# Shaping a three-helix minibinder against a phasin

The most distinctive residue of this site was a phenylalanine near the target's N-terminus, a large ring on a surface made mostly of aliphatic and charged side chains. The target was a polyhydroxyalkanoate synthesis regulator phasin from the Terrabacteria group, or possibly one domain of it, and the binder had 88 residues in three helices. All structures and binding outcomes here were computed from models, and none was measured.

Target sequence: MTTEEKSGREGRGAFYEISRKVLLAAIGAAVVAQDEIEGFVNRLVERGEMAEKDARKLVQEVLDRREKLEKERRASREQARAGAVATRADVEALSARIAELNKKIEELKKEKGV

Starting binder: LSELERQMETVRSNLEDLLEVFGDPDDDSPEGRAFYLAISIAYRFMKRALPLFRRFAGAEDPEEQRELIREMARGIDSIHDIFEVLLQ

Co-folded model of the target and the binder:
């Protein structure tokens, strides 16, 4: 028994949660396919960084969430057909959110010496 | 409208700078790979978002305009969630 097993377990907890949040956000951004999610997780298993049991649970959770979000998007589209027009306010809100995001990215660049 | 496009291009460019520096496998830790994945996802969305915005700007159908702006907003909000994790 080595300290690597204990460290791996502790790293697994934090790393698992970070990976979960990142993959769930990727689903929300609609930028990943199922095979890309599986590929990322499978590479972690191949490198010994995640147990196969944990990988299967993570993939299933992410794919279940994707299905739930697609169902919600379909319902939201049906609602939008009857909605009032507010596109100028929506554009201004989006612009503000993008400006905030850019500030976060610039903070990250500064922290990383970019 | 051109202001929004400029802001989106700025975000994309800043993410590209991060990827160029941090796409190096020197950080072989699980945390480093999760970090790189997060930046990659944000970058991929911003690359997708510019065409969505251009469709929005050229769309005449109000329903299409609303759907495009909602899709962009959802993606931007998801990327905000990613950066909350990265900046902890």
């Amino acid at each position: 028994m080595t300290t690597e097993e204990k460290s791996g377990r502790e790293g697994r907890g934090a790393f698992y949660e970070i990976s979960r949040k990142v993959l769930l956000a990727a689903i929300g951004a609609a930028v990943v396919a199922q095979d890309e999610i599986e590929g990322f997780v499978n590479r972690l298993v191949e490198r010994g960084e995640m147990a196969e049991k944990d990988a299967r649970k993570l993939v299933q959770e992410v794919l279940d969430r994707r299905e739930k979000l697609e169902k919600e998007r379909r319902a939201s589209r049906e609602q939008a057909r009857a909605g009032a027009v507010a596109t100028r306010a929506d554009v201004e809100a989006l612009s503000a959110r993008i400006a905030e995001l850019n500030k976060k990215i610039e903070e990250l660049k500064k922290e990383k010496g970019v | 409208l051109s202001e929004l496009e400029r802001q989106m291009e700025t975000v994309r460019s800043n993410l590209e700078d991060l990827l160029e520096v941090f796409g190096d496998p020197d950080d072989d830790s699980p945390e480093g790979r999760a970090f790189y994945l997060a930046i990659s996802i944000a970058y991929r969305f911003m690359k997708r978002a510019l065409p969505l915005f251009r469709r929005f700007a050229g769309a005449e159908d109000p329903e299409e305009q609303r759907e495009l702006i909602r899709e962009m907003a959802r993606g931007i909000d998801s990327i905000h969630d990613i950066f909350e994790v990265l900046l902890q």

Initially, the binder's second helix ran from that target residue, Phe15, to the target's Ala29–Val32 loop. Its first and third helices lay against the target's long C-terminal helix. Each candidate carried substitutions in the binder and was compared with the working design, the best found up to that point.

## V11A/F22L/L37F

With V11A/F22L/L37F, the binder was predicted to grip the target better. Binder Phe37 kept the leucine's contacts with target Val22 and Phe40 and added Leu23, plausibly filling that hydrophobic patch more fully. The smaller Ala11 lost target Ile105 but made a backbone hydrogen bond to Asn102, while Leu22 kept target Lys112 and released Val114. Their separate contributions were unresolved, and all three entered the working design.

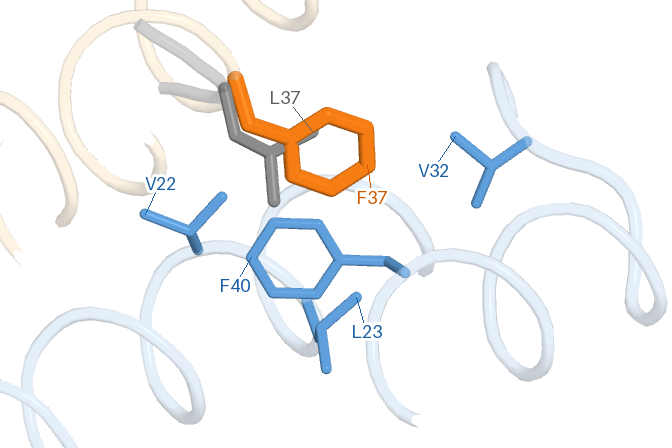
L37F beside target Val22, Leu23 and Phe40, with the old side chain gray, the new one orange and target residues blue. These views use one predicted model apiece and draw its polar contacts as dashes; the description keeps to bonds found in a majority of the models.

## S78I/V85A

With S78I/V85A, the binder was expected to bind less tightly. Binder Ile78 still touched target Ala25 and Gly28 but lost Ala29, and Ala85 gave up the valine's packing against target Ile18 and Lys21. Either loss could have mattered, and the pair was dropped.

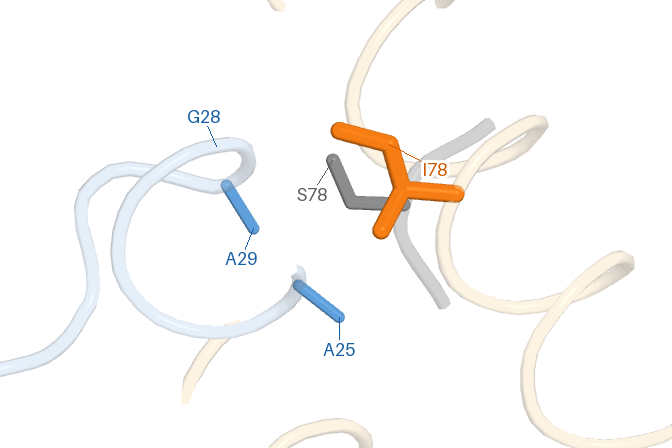
S78I beside target Ala25, Gly28 and Ala29.

## I39M/R70N

The short version for I39M/R70N was no predicted change in binding. Binder position 39 only grazed target Leu108 with either side chain. Asn70 lost the arginine's hydrogen bond to target Ser76, while binder Arg66 gained a salt bridge to target Asp90, perhaps compensating. Neither substitution was kept.

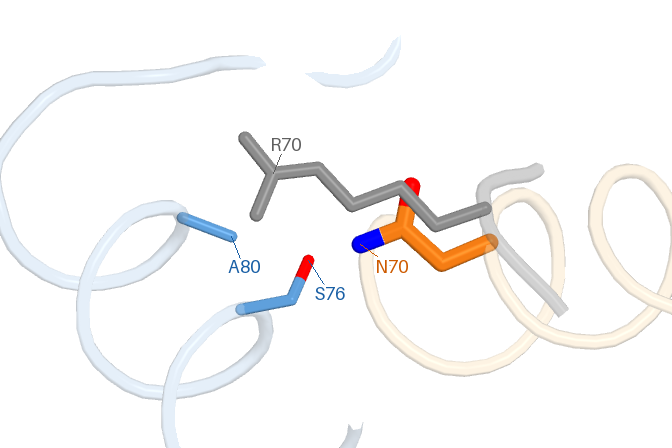
R70N near target Ser76 and Ala80.

## F37L/E71K

In the F37L/E71K variant, modelled recognition of the target was poorer than in the working design. Restoring binder Leu37 removed the contact with target Leu23, and Lys71 lost the glutamate's salt bridge to target Arg73. This fitted a preference for the ring at 37, although the charge reversal could also have been responsible. Both were discarded.

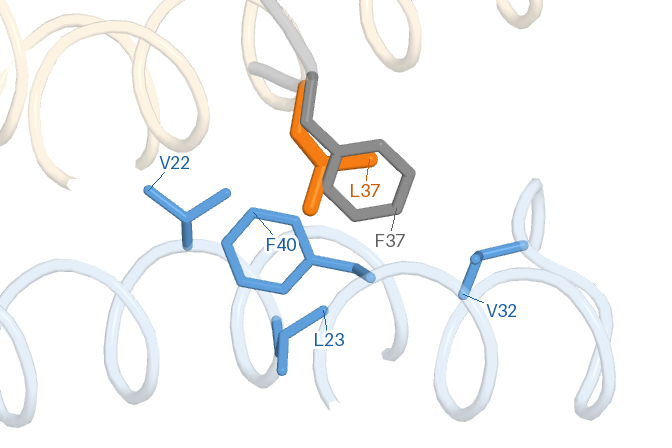
F37L beside target Val22, Leu23 and Phe40.

## M46Y/S78N

M46Y/S78N appeared to impair predicted binding. Binder Tyr46 only brushed target Ile98 and Leu101. Asn78 gained a hydrogen bond to the backbone of target Gly28 but lost Ala29, and binder Arg48 lost its bond to that alanine's backbone. The new bond may not have repaid the disturbance at the loop, and the candidate was set aside.

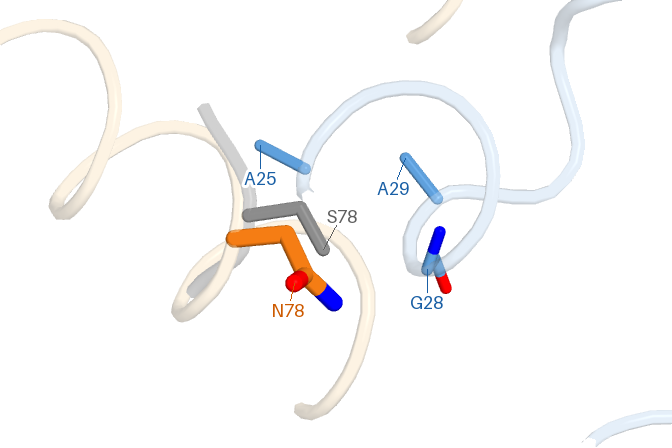
S78N beside target Ala25, Gly28 and Ala29.

## F45E/V85A

With F45E/V85A, the binder was predicted to grip the target far better. Binder Phe45 had simply rested on target Ala29 and Val31. Glu45 kept those contacts, added Ala30 and hydrogen-bonded to the backbone of Ala30 and Val31. Loops often leave amide groups free, and a carboxylate suits them well.

Binder Ala85 lost target Ile18 but touched Lys21 and bonded to it through its own backbone. Because V85A had also appeared in a losing candidate, the glutamate was the likelier source of the gain, though it was not isolated. Both were carried forward.

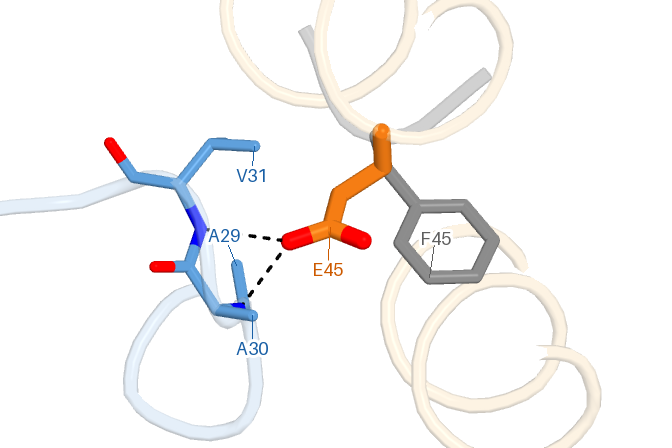
F45E at target Ala29, Ala30 and Val31.

## E31S/I76V

With E31S/I76V, the binder was expected to bind about as tightly. Binder Ser31 largely withdrew from target Phe15, whereas Val76 still packed against target Leu94 and Ile98, suggesting that the isoleucine's extra carbon was dispensable. The working design stayed unchanged.

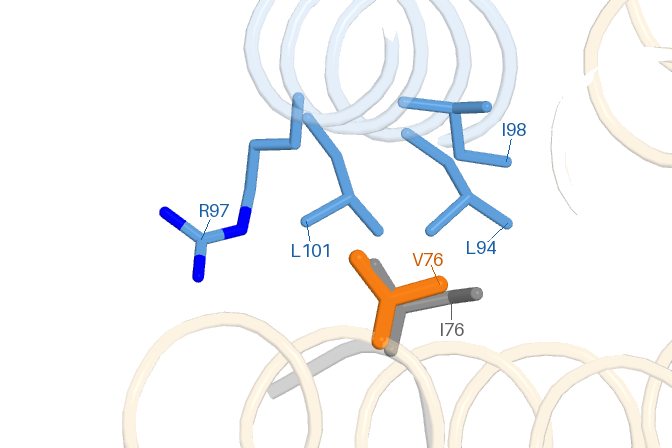
I76V beside target Leu94 and Ile98.

## L22E/P30L/D81M

For L22E/P30L/D81M, the short version was much worse predicted binding. Binder Glu22 replaced packing on target Lys112 with a salt bridge, and Met81 remained marginal at target Ala25. Leu30 kept target Phe15 but lost Glu49, while binder Asp26 lost its bonds to target Arg47. Removing the proline may have unsettled the start of the second helix and the preceding loop. All three were rejected.

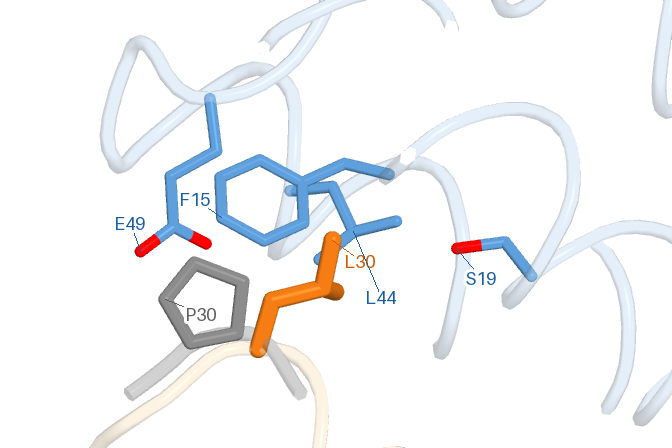
P30L near target Phe15 and Glu49.

## I41V/D77E/E84L

In the I41V/D77E/E84L variant, computed recognition roughly equalled that of the working design. Binder Val41 still reached target Val32, and Leu84 had no lasting contact where the glutamate had hardly had one. Glu77 lost the aspartate's salt bridge to target Arg97 without evident net cost. None was retained.

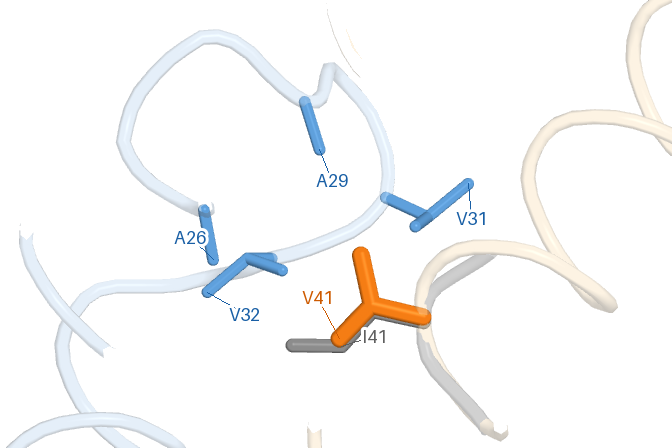
I41V beside target Val31 and Val32.

## A34L/A73E

A34L/A73E appeared to improve predicted binding. Binder Ala34 had touched only target Phe40 in the working design, whereas Leu34 also reached Ile18, Ser19 and Val22, as though filling spare room. Glu73 packed against target Leu94 but brought its negative charge close to Asp90. The leucine offered the readier explanation, and both joined the working design.

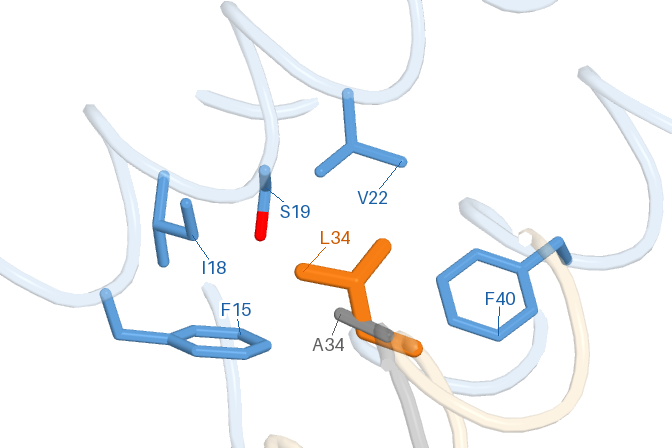
A34L among target Ile18, Ser19, Val22 and Phe40.

## V21A/E63V/F83V

With V21A/E63V/F83V, the binder was predicted to grip about as well as before. Binder Ala21 kept target Val114 but lost Lys112, and position 63 stayed clear of the target. Val83 held target Leu101 and Leu108 while exchanging Ile105 for Lys104. Binder Leu86 moved onto target Leu108, possibly making up for the missing ring. The set was not adopted.

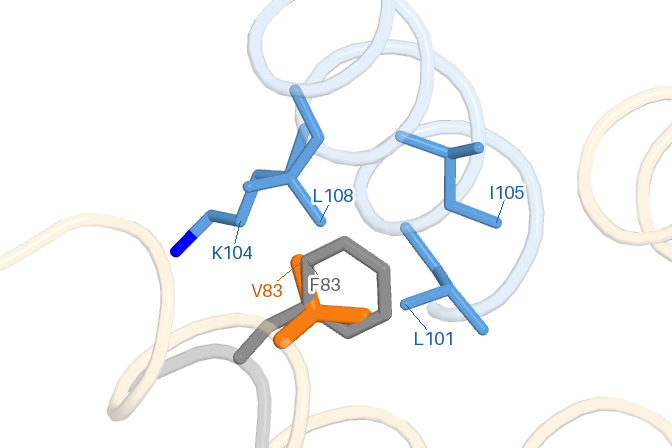
F83V beside target Leu101, Lys104, Ile105 and Leu108.

## L1S/L52A

With L1S/L52A, the binder was expected to bind about as tightly. Neither binder position made a persistent target contact before or after, which probably explained the indifference. Both leucines stayed.

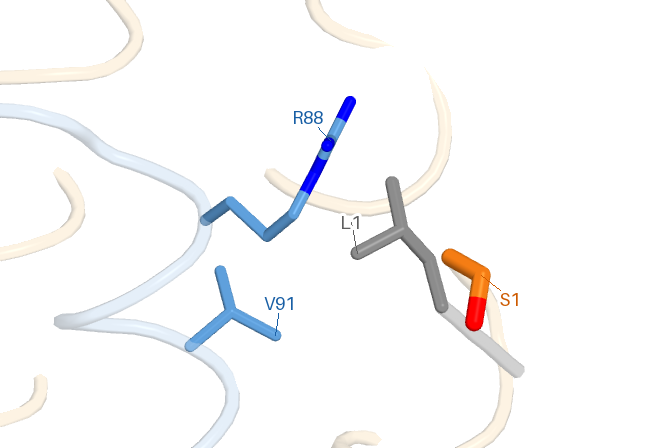
L1S with target Arg88 and Val91.

## E3R/I69L

The prediction for E3R/I69L, in short, was little change. Binder position 3 only skimmed target Ser95 with either charge. Leu69 kept the isoleucine's contact with target Asp90 and added Ala86, to no apparent advantage. Neither was carried forward.

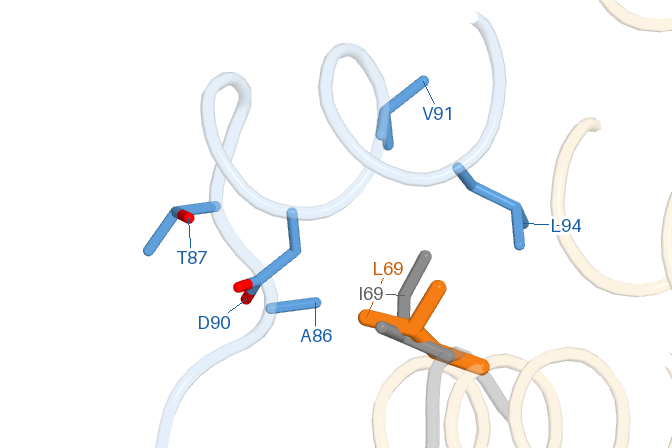
I69L near target Ala86 and Asp90.

## S78I/H80L

In the S78I/H80L variant, modelled recognition was poorer than in the working design. Binder Ile78 added target Gly28 to its Ala29 contact, and Leu80 packed against target Glu100, Leu101 and Lys104, where the histidine had been peripheral. These gains did not explain the decline, though binder hydrogen bonds to target Asn102 and Arg47 disappeared elsewhere. The pair was dropped.

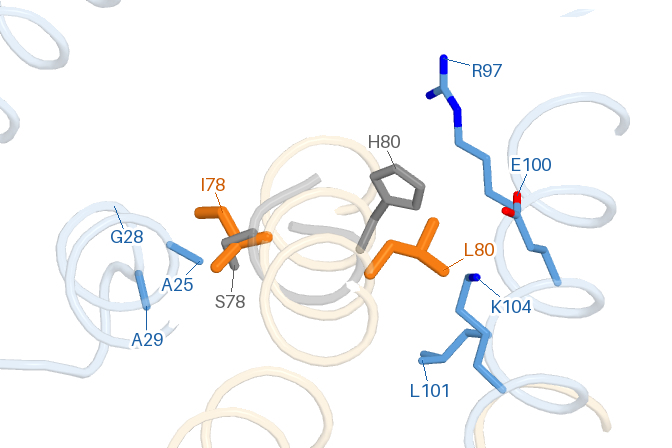
S78I and H80L near target Gly28, Ala29, Glu100, Leu101 and Lys104.

## L4Y/D77Q/I82T

L4Y/D77Q/I82T appeared to weaken predicted binding. Binder Tyr4 exchanged target Val91 for Ile98, Gln77 reduced the salt bridge with target Arg97 to a hydrogen bond, and Thr82 largely lost the isoleucine's packing on target Ala25 and Ala26. Since the bridge had seemed expendable with D77E, the altered hydrophobic packing was the stronger suspect. None was kept.

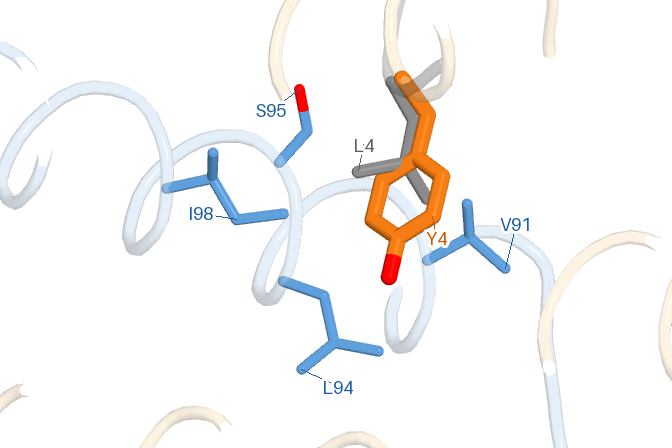
L4Y beside target Val91, Leu94, Ser95 and Ile98.

## L1W/R44I

With L1W/R44I, the binder was predicted to grip the target far worse. Binder Trp1, like the leucine, had no stable target contact. Ile44 still touched target Val31 but could replace neither the arginine's hydrogen bond to that residue's backbone nor its salt bridge to target Glu36. Binder Glu45 and Arg48 also lost target Ala30. The arginine had probably anchored the loop, and the candidate was rejected.

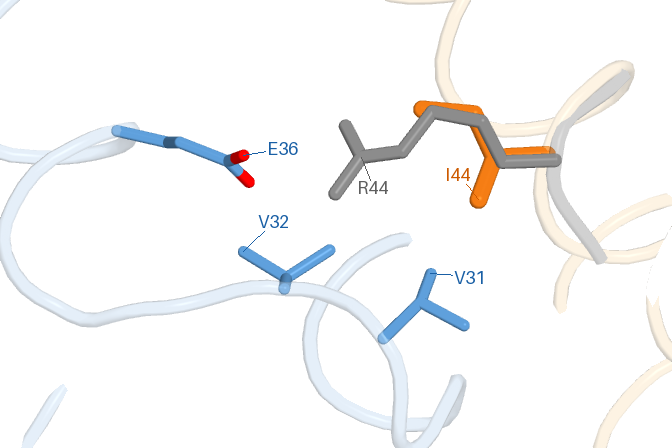
R44I beside target Val31, Val32 and Glu36.

## S78I/I79Q

With S78I/I79Q, the binder was expected to bind about as tightly. Binder Ile78 again touched target Gly28 and Ala29, and Gln79 preserved the contact with target Leu101. Isoleucine at 78 was therefore not always costly, and its effect may have depended on the accompanying substitution. The working design stood.

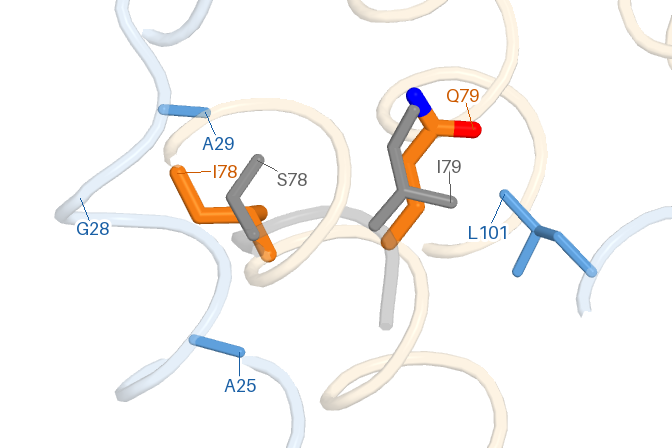
S78I and I79Q near target Gly28, Ala29 and Leu101.

## P30I/E45K

The short version for P30I/E45K was much worse predicted binding. Binder Lys45 bonded to the backbone of target Gly28 but lost the glutamate's bonds to Ala30 and Val31, as expected if those required an acceptor. Ile30 added contacts with target Leu44 and Arg47, yet binder Asp26 lost its hydrogen bond to target Arg47, as it had with P30L. Either substitution could have done the damage, and both were discarded.

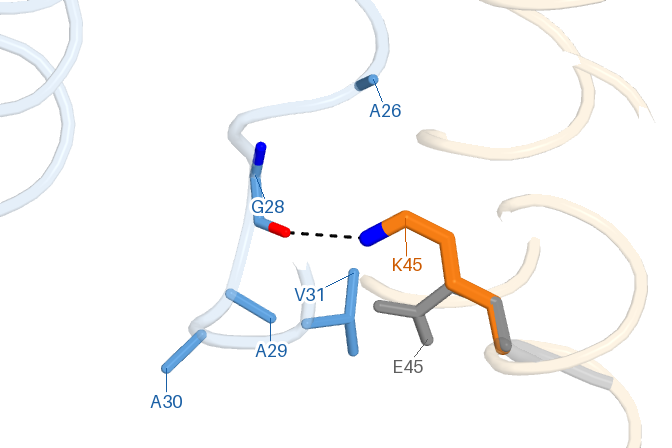
E45K at target Gly28, Ala29, Ala30 and Val31.

## L1S/R33M

In the L1S/R33M variant, computed recognition about matched that of the working design. Binder Ser1 again stayed off the target. Met33 gave up a salt bridge to target Glu49, but removed a positive charge from beside target Arg47 and added packing on Leu44. These effects may have cancelled, and neither substitution was kept.

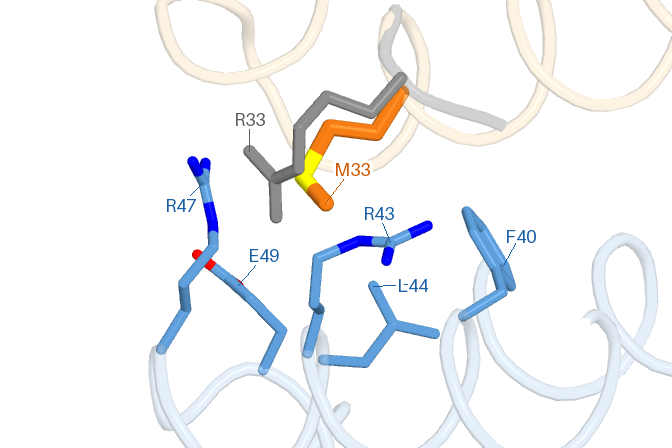
R33M near target Leu44, Arg47 and Glu49.

## What the target wants from a binder

The best design overall came from the A34L/A73E candidate and carried V11A/F22L/A34L/L37F/F45E/A73E/V85A. It was predicted to bind far better than the starting binder, with a confidently modelled interface.

Final binder: LSELERQMETARSNLEDLLEVLGDPDDDSPEGRLFYFAISIAYREMKRALPLFRRFAGAEDPEEQRELIREMERGIDSIHDIFEALLQ

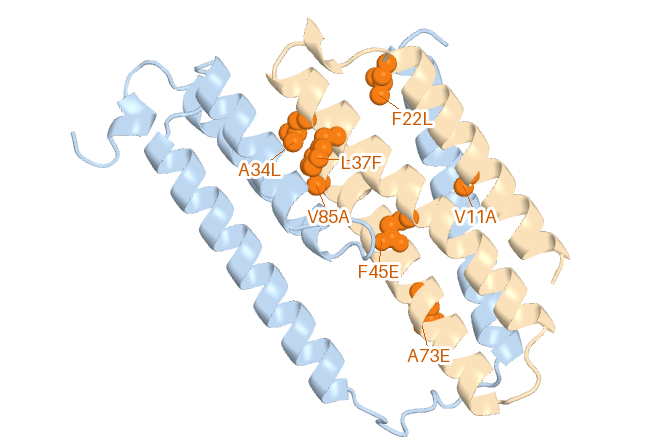
The final complex, with the target pale blue, the binder pale orange and side chains that differ from the start as orange spheres.

The predictions favored polar recognition of the target's Ala29–Val32 loop, with binder Glu45 bonding to its backbone and binder Arg44 linking target Val31 and Glu36. Nearby, they favored substantial hydrophobic side chains, binder Leu34 and Phe37, against the patch formed by target Ile18, Val22, Leu23 and Phe40. Binder Pro30, beside target Phe15, seemed worth preserving, as did Ile82 against target Ala25 and Ala26.

Along the target's C-terminal helix, binder Leu4, Leu18, Ile76 and Phe83 supplied hydrophobic packing, with Asn14 and Asp17 engaging target Lys109. Smaller hydrophobic residues were tolerated at binder positions 76 and 83, and changes at the peripheral positions 3, 52 and 63 made little difference.

The largest predicted losses accompanied replacing binder Pro30, removing the charge at 44 or reversing it at 45, and enlarging Ser78 never came with a gain. Because substitutions were always made in groups, these preferences remain inferences from the models.